Mutations in a nanobody against a cyanobacterial lysozyme

The target was a lysozyme from Cyanobacteriota, and the sequence used may be only one domain of the protein. The site lay mostly on loops and a short stretch of strand. Every structure and binding outcome described here was computed, and none came from an experiment.

Target sequence: MQVSQNCLDLIKKWEGFSLNAYIDPVGIATIGYGSIRYPNGEKVRLGDRISERDAEGYLGFECKKIALEISKLIKVPVNQNQFDALVSFSYVRLVG

Starting nanobody (VHH): QVQLVESGGGLVQAGGSLRLSCAASGFTSPPKSMAWYRQAPGKEREWVAAINANTGETKYADSVKGRFTISRDNAKNTVYLQMNSLKPEDTAVYYCYVKAGGEYWGQGTQVTVSA

This is the structural model for those sequences.
Amino acid sequence: MQVSQNCLDLIKKWEGFSLNAYIDPVGIATIGYGSIRYPNGEKVRLGDRISERDAEGYLGFECKKIALEISKLIKVPVNQNQFDALVSFSYVRLVG
Amino acid sequence: QVQLVESGGGLVQAGGSLRLSCAASGFTSPPKSMAWYRQAPGKEREWVAAINANTGETKYADSVKGRFTISRDNAKNTVYLQMNSLKPEDTAVYYCYVKAGGEYWGQGTQVTVSA
């Protein structure tokens, strides 16, 4: 099962877009739609700058990773809304 | 409406000190992060220092560590940059930055460090 656009839209609303890296409430450098790592595995650093297009790509990449991990853990059938909630909660908890 | 007002820039001799201030007002969402950036003539804007609006944790670019101190006044929603041991290469327009739902910039204040 894959995340829906509703999941991505919820995360975008919660995190907001940031072109420049900033310090999140727990002290982690954060950029875009709440990204703390780039797809190549490197951490976000203060002073980094990204486009909104790249931020959407990074959000999608991280959500796909989380969706794969959640699929391994699910022991019962879930509907799309339940799956999206699990992924969005996991994403928001990890990045802030 | 969000306003960021910088002050404290000027001309100073190398080795000297300046203190920049940025008064922030009009936010509908609480600030998450406050920072200073700078832009020297002909160069891209670069990050200098940041402070976590909740915990007060600070971080610095390598070029300014040990010389610059970012701080804030919780009661006035004001962020400061204490700049000590200034060098000619610190000459730049310094910009206040706040992340609070959106991203906000001040108009900049000129710092000129003479040899």

Residues are numbered sequentially along each chain, without an antibody numbering scheme, and belong to the nanobody unless assigned to the target.

In the starting model, Ser33 of CDR1 and Ala50, Asn52 and Lys59 of CDR2 gathered around target Ile23. Tyr97, Lys99 and Glu103 of CDR3 lay along target Ser18, Leu19, Asn20 and Tyr22, while framework Trp47 rested against target Leu46 and Gly47. Each variant was made from the running best, initially this design, and compared with it.

The first variant, S33E with N54W and Y97E, scored far below the starting design. Ser33 had lain against target Tyr22 and Ile23 and hydrogen-bonded to the latter's backbone, Asn54 had grazed target Pro25, and Tyr97 had met target Asn20. The variant could not be placed reliably, leaving its new contacts unknown. A charged glutamate may have been ill suited to the largely nonpolar neighbors of position 33.

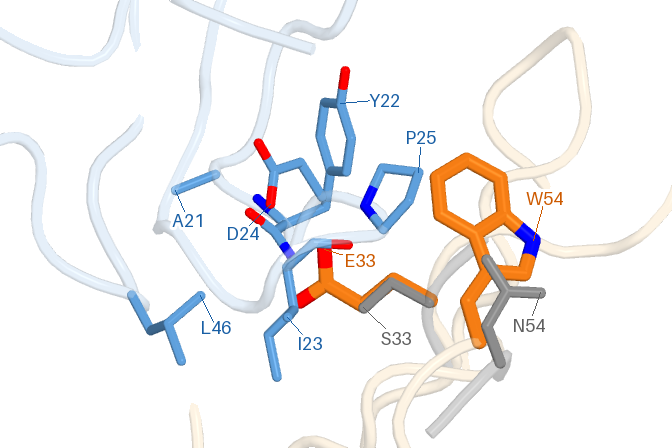
S33E and N54W laid onto the earlier pose near target Tyr22, Ile23 and Pro25, with old side chains gray, new ones orange and target residues blue. The close-ups each come from a single predicted structure, whose polar contacts are dashed; the text goes by what most predictions agree on, which may be fewer bonds.

Combining S33I, I51F and N52R was predicted to weaken binding greatly. Asn52 had contacted target Ile23 and hydrogen-bonded to the backbone of target Asp24 and Pro25, whereas Ile51 had hardly reached the target. No dependable complex emerged. Isoleucine lacks serine's hydroxyl and arginine is much longer than asparagine, so lost hydrogen bonding and crowding were both plausible causes.

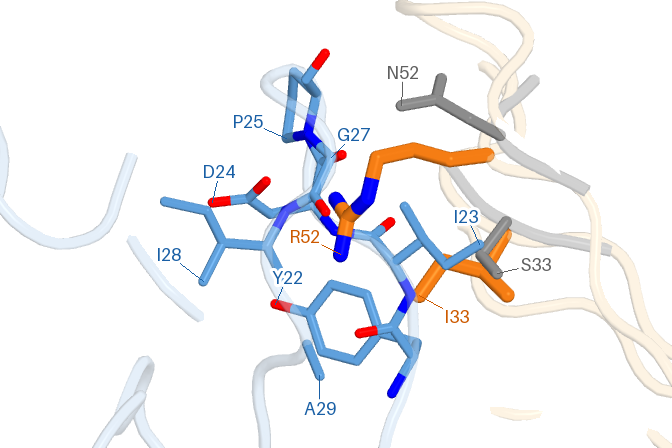
N52R and S33I overlaid on the earlier pose beside target Ile23, Asp24 and Pro25.

With S33L, N54T and G101Y, the modelled interface deteriorated sharply. Asn54 and Gly101 had only brushed target Pro25 and Phe17, respectively, making Ser33 the most engaged residue replaced. Leucine might have matched target Ile23 in chemistry yet been too bulky, although the pose was too uncertain to show this.

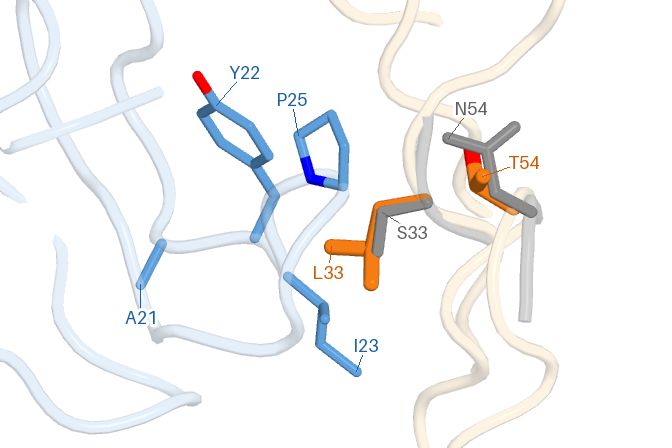
S33L and N54T superposed on the earlier pose, with target Tyr22, Ile23 and Pro25.

The pair N52G and E103P scored far below the running best. Glu103 had hydrogen-bonded to target Ser18 and Asn20 and to the backbone of target Leu19 and Asn20. Proline has neither a carboxylate nor a backbone NH to offer such a network, and glycine removed the amide of Asn52. Either loss could have explained why the nanobody found no clear position.

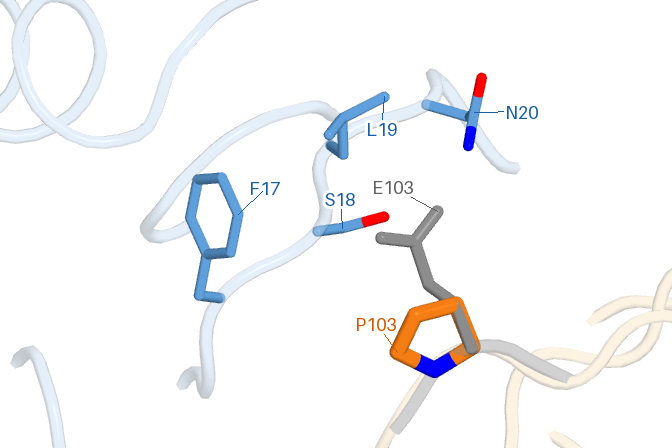
E103P laid onto the earlier pose next to target Ser18, Leu19 and Asn20.

A variant carrying K32N, S33N and N54S was predicted to diminish binding severely. Lys32 had skimmed target Glu15, Tyr22 and Ile23, and Asn54 had been similarly peripheral. The new contacts could not be assigned. Asparagine kept position 33 polar, but may have been unable to reproduce the geometry of serine's bond to the target backbone.

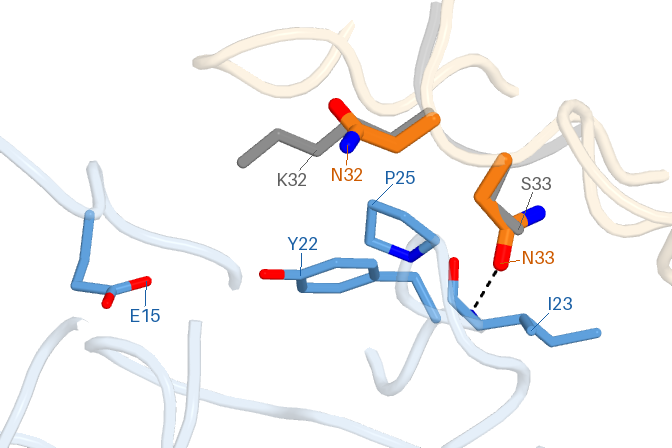
S33N and K32N with target Glu15, Tyr22 and Ile23.

Under S33I, K99S and E103H, the modelled interface deteriorated greatly. Lys99 had stretched along target Ser18 and Tyr22, a span serine probably could not cover, and histidine was an unlikely substitute for the hydrogen-bonding carboxylate of Glu103. With CDR1 and CDR3 both altered and no credible pose, the damage could not be apportioned.

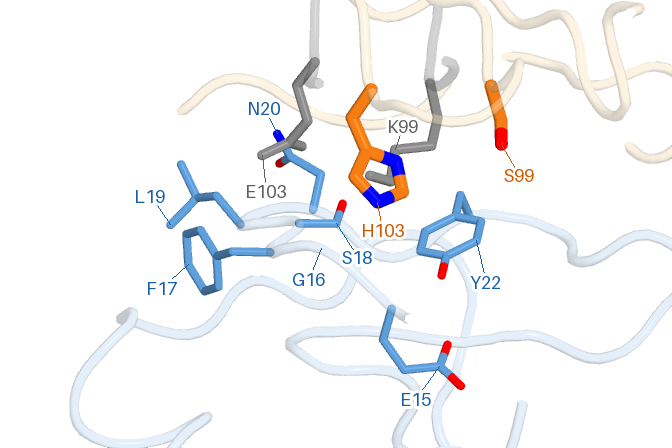
E103H and K99S near target Ser18, Asn20 and Tyr22.

S33E together with I51V scored far below the running best. Valine only trimmed a residue that had scarcely met target Ile23, so suspicion fell mainly on exchanging the small, hydrogen-bonded Ser33 for a longer, charged side chain. The model gave no reliable placement, however, and an effect of Val51 on the nanobody's own packing remained possible.

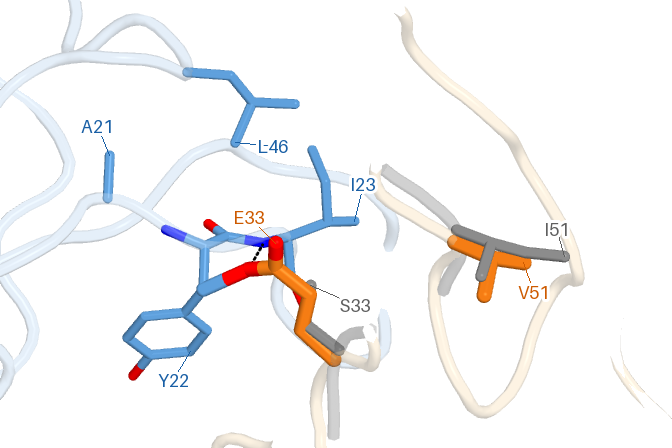
S33E and I51V beside target Tyr22, Ile23 and Leu46.

Introducing A50V, N52L and Y97F was predicted to weaken binding substantially. Ala50 and Asn52 had both sat against target Ile23, and Tyr97 against target Asn20. All the replacements were more hydrophobic, yet no convincing complex formed. Valine may have crowded target Ile23, while leucine could not supply asparagine's hydrogen bonds.

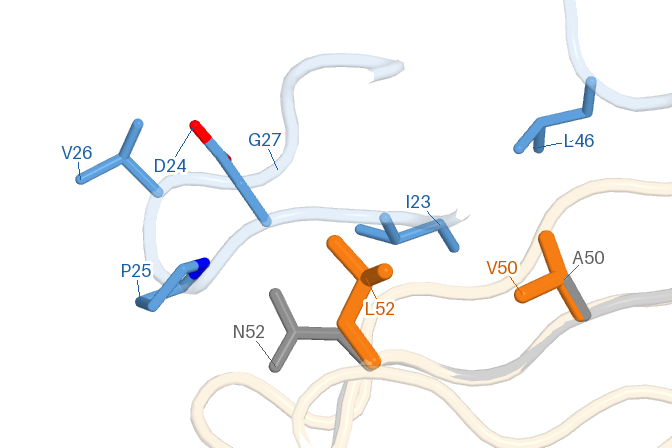
N52L and A50V overlaid on the earlier pose around target Ile23, Asp24 and Pro25.

The variant with T55Y, K59Y and E103H scored far below the running best. Thr55 had lightly touched target Pro25, and Lys59 had lain against target Ile23 and Leu46. Where the tyrosines would sit was unresolved. Their bulk may have mattered, as may the loss of the Glu103 carboxylate.

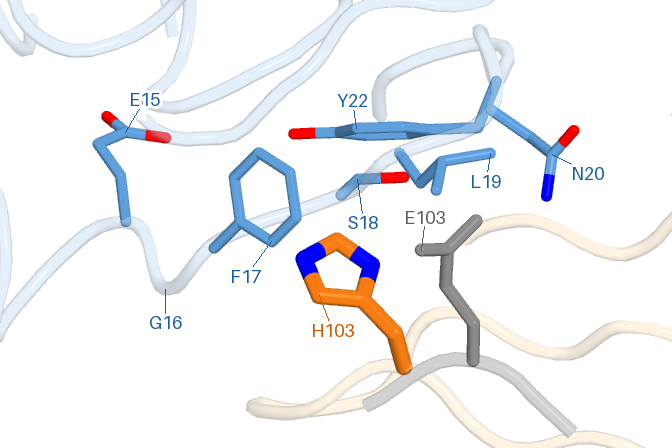
E103H with target Ser18, Leu19 and Asn20.

K32L and Y97E together were predicted to diminish binding greatly. Ser33 and Glu103 were intact, yet the pose became unreliable. Glutamate removed the ring that had rested on target Asn20 and may have been repelled by Glu103, which contacted the same residue. Leucine, replacing a marginal lysine contact, could also have contributed.

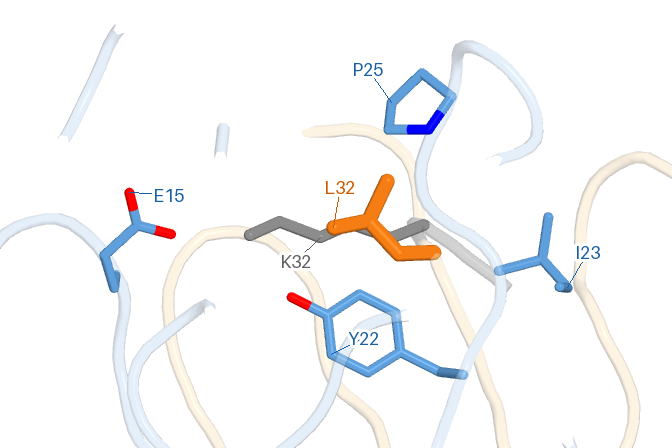
K32L near target Glu15, Tyr22 and Ile23.

The pair N52A and N54S scored above the starting design and became the running best. Ala52 kept the contact with target Ile23 but gave up the hydrogen bonds to the backbone of target Asp24 and Pro25. Ser54 bonded to the backbone of target Pro25, a residue Asn54 had only grazed. The smaller side chains may have let CDR2 settle against the target, with serine partly taking over the polar role.

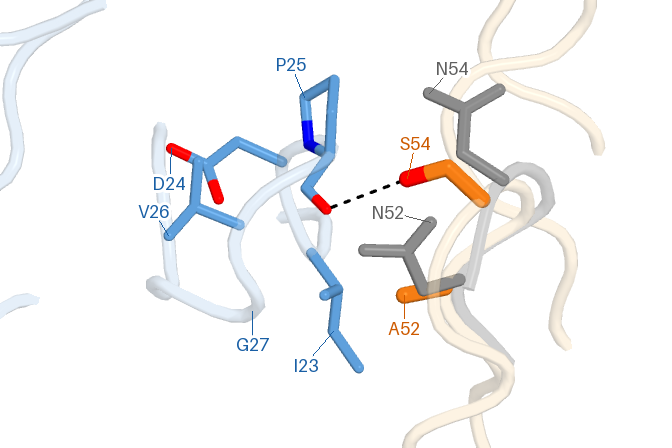
N52A and N54S beside target Ile23, Asp24 and Pro25.

With S33A and A52G, the modelled interface deteriorated sharply. Ser33 and Ala52 had both contacted target Ile23, and their replacements could not be located with confidence. The mutations removed only a hydroxyl and a methyl group, so crowding was an unlikely explanation. A lost hydrogen bond, thinner packing or a more flexible CDR2 seemed likelier.

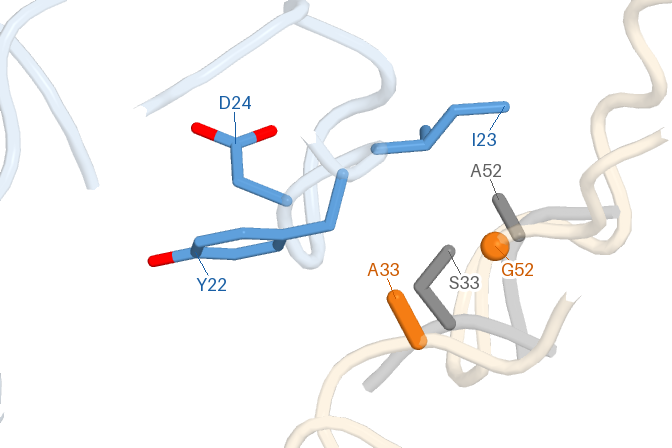
S33A and A52G with target Tyr22, Ile23 and Asp24.

A52L combined with E103N was predicted to weaken binding severely. Leucine put a large branched group where alanine had fitted against target Ile23. Asparagine, shorter than glutamate and neutral, may have fallen short of the bonding partners on target Ser18 through Asn20. No trustworthy pose was available to distinguish these effects.

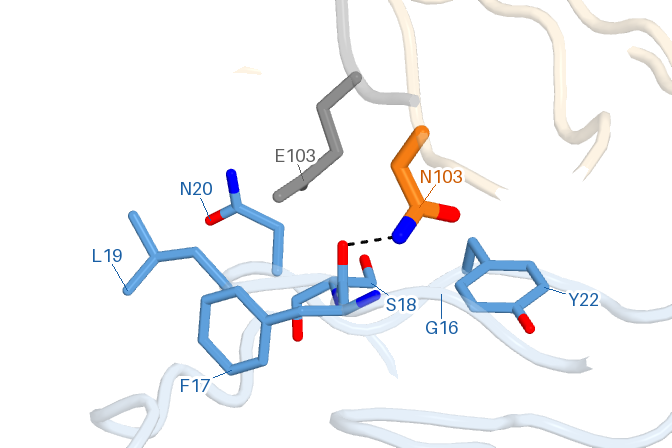
E103N next to target Ser18, Leu19 and Asn20.

A53L with G101E was predicted to boost binding, and both mutations joined the running best. Neither position held a steady target contact before or after. Elsewhere, Ala52 and Thr55 came against target Pro25 and Thr55 hydrogen-bonded to its backbone, while Ser33 lost its contacts with target Tyr22 and Ile23, including the hydrogen bond. This suggested a shift in how the loops sat, but contacts at the mutated positions did not explain the gain.

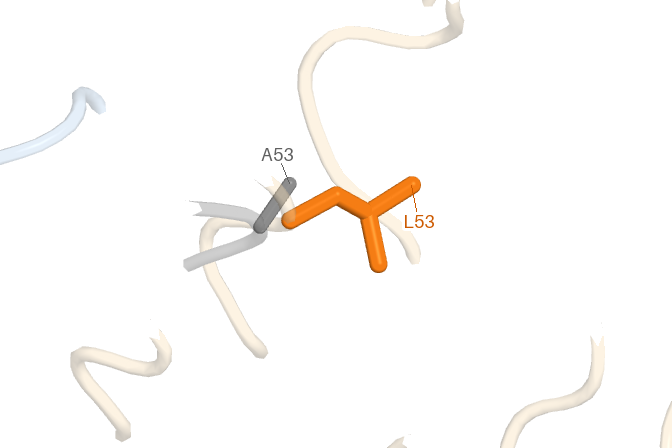
A53L, with no target residue close enough to be drawn.

The variant bearing I51R and E103Q scored far below the running best. Its placement was uncertain. Glutamine keeps glutamate's length but swaps a charged oxygen for an NH2 group, which may have upset the hydrogen bonds to target Ser18 through Asn20. Alternatively, arginine may have disturbed the fold, since Ile51 had little contact with target Ile23 and this position usually faces inward.

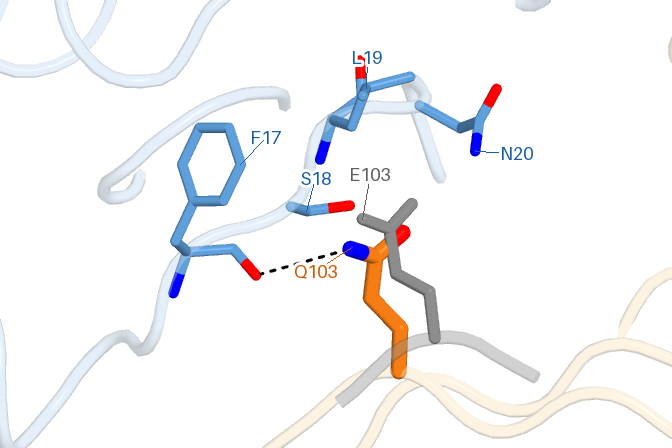
E103Q with target Phe17, Ser18, Leu19 and Asn20.

With K32E, T58V and Y97H, the modelled interface improved, giving a new running best. Glu32 settled against target Tyr22, which lysine had only skimmed, perhaps helped by the change of charge. His97 kept a ring against target Asn20, and Val58 remained as marginal to target Ile23 as threonine had been. Ser33 regained contact with target Ile23, while Lys99 reached target Phe17 and hydrogen-bonded to the backbone of target Glu15. No single mutation could be credited.

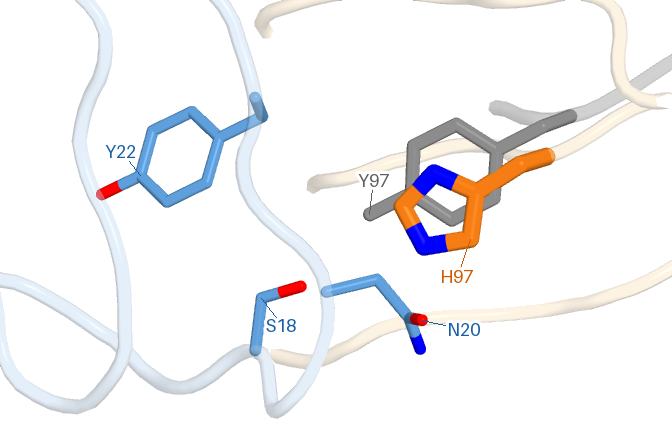
Y97H beside target Ser18, Asn20 and Tyr22.

That variant was the best overall, carrying K32E, N52A, A53L, N54S, T58V, Y97H and G101E. It scored far above the starting design, and its interface was predicted with confidence.

Final sequence: QVQLVESGGGLVQAGGSLRLSCAASGFTSPPESMAWYRQAPGKEREWVAAIALSTGEVKYADSVKGRFTISRDNAKNTVYLQMNSLKPEDTAVYYCHVKAEGEYWGQGTQVTVSA

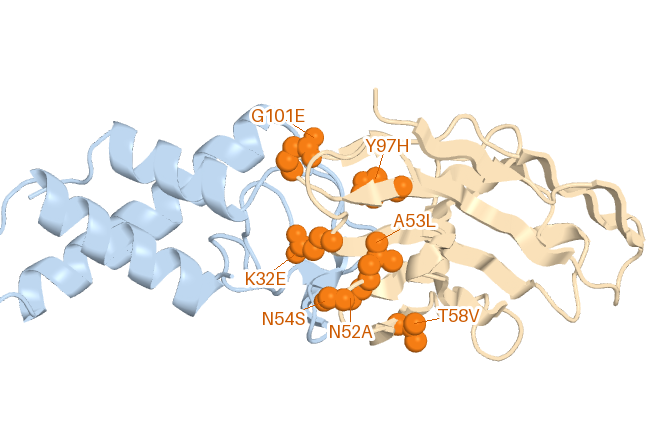
The whole final complex, with the target pale blue, the nanobody pale orange and side chains that differ from the start as orange spheres.

Overall, the predictions favored a polar CDR3 along the target loop from Gly16 to Asn20. Glu103 supplied the central hydrogen bonds, Glu101 and Glu103 paired backbone to backbone with target Phe17, and the long Lys99 spanned target Glu15, Ser18 and Tyr22. Target Asn20 was met by framework Trp105 and a polar ring at position 97, either histidine or tyrosine.

Around target Ile23 and Pro25, the models favored the small side chains of Ser33, Ala50 and Ala52, with a nearby hydroxyl residue, finally Thr55, bonding to the target backbone. Glu32 lay against target Tyr22, Glu57 against target Val26 and Gly27, and Trp47 and Lys59 against target Leu46.

The predictions argued against replacing Ser33 or Glu103, even conservatively, against glycine, leucine or arginine at position 52, and against glutamate at position 97. Every variant that altered Ile51 also fared poorly. Because no mutation was tried alone, these preferences remained inferences from combinations.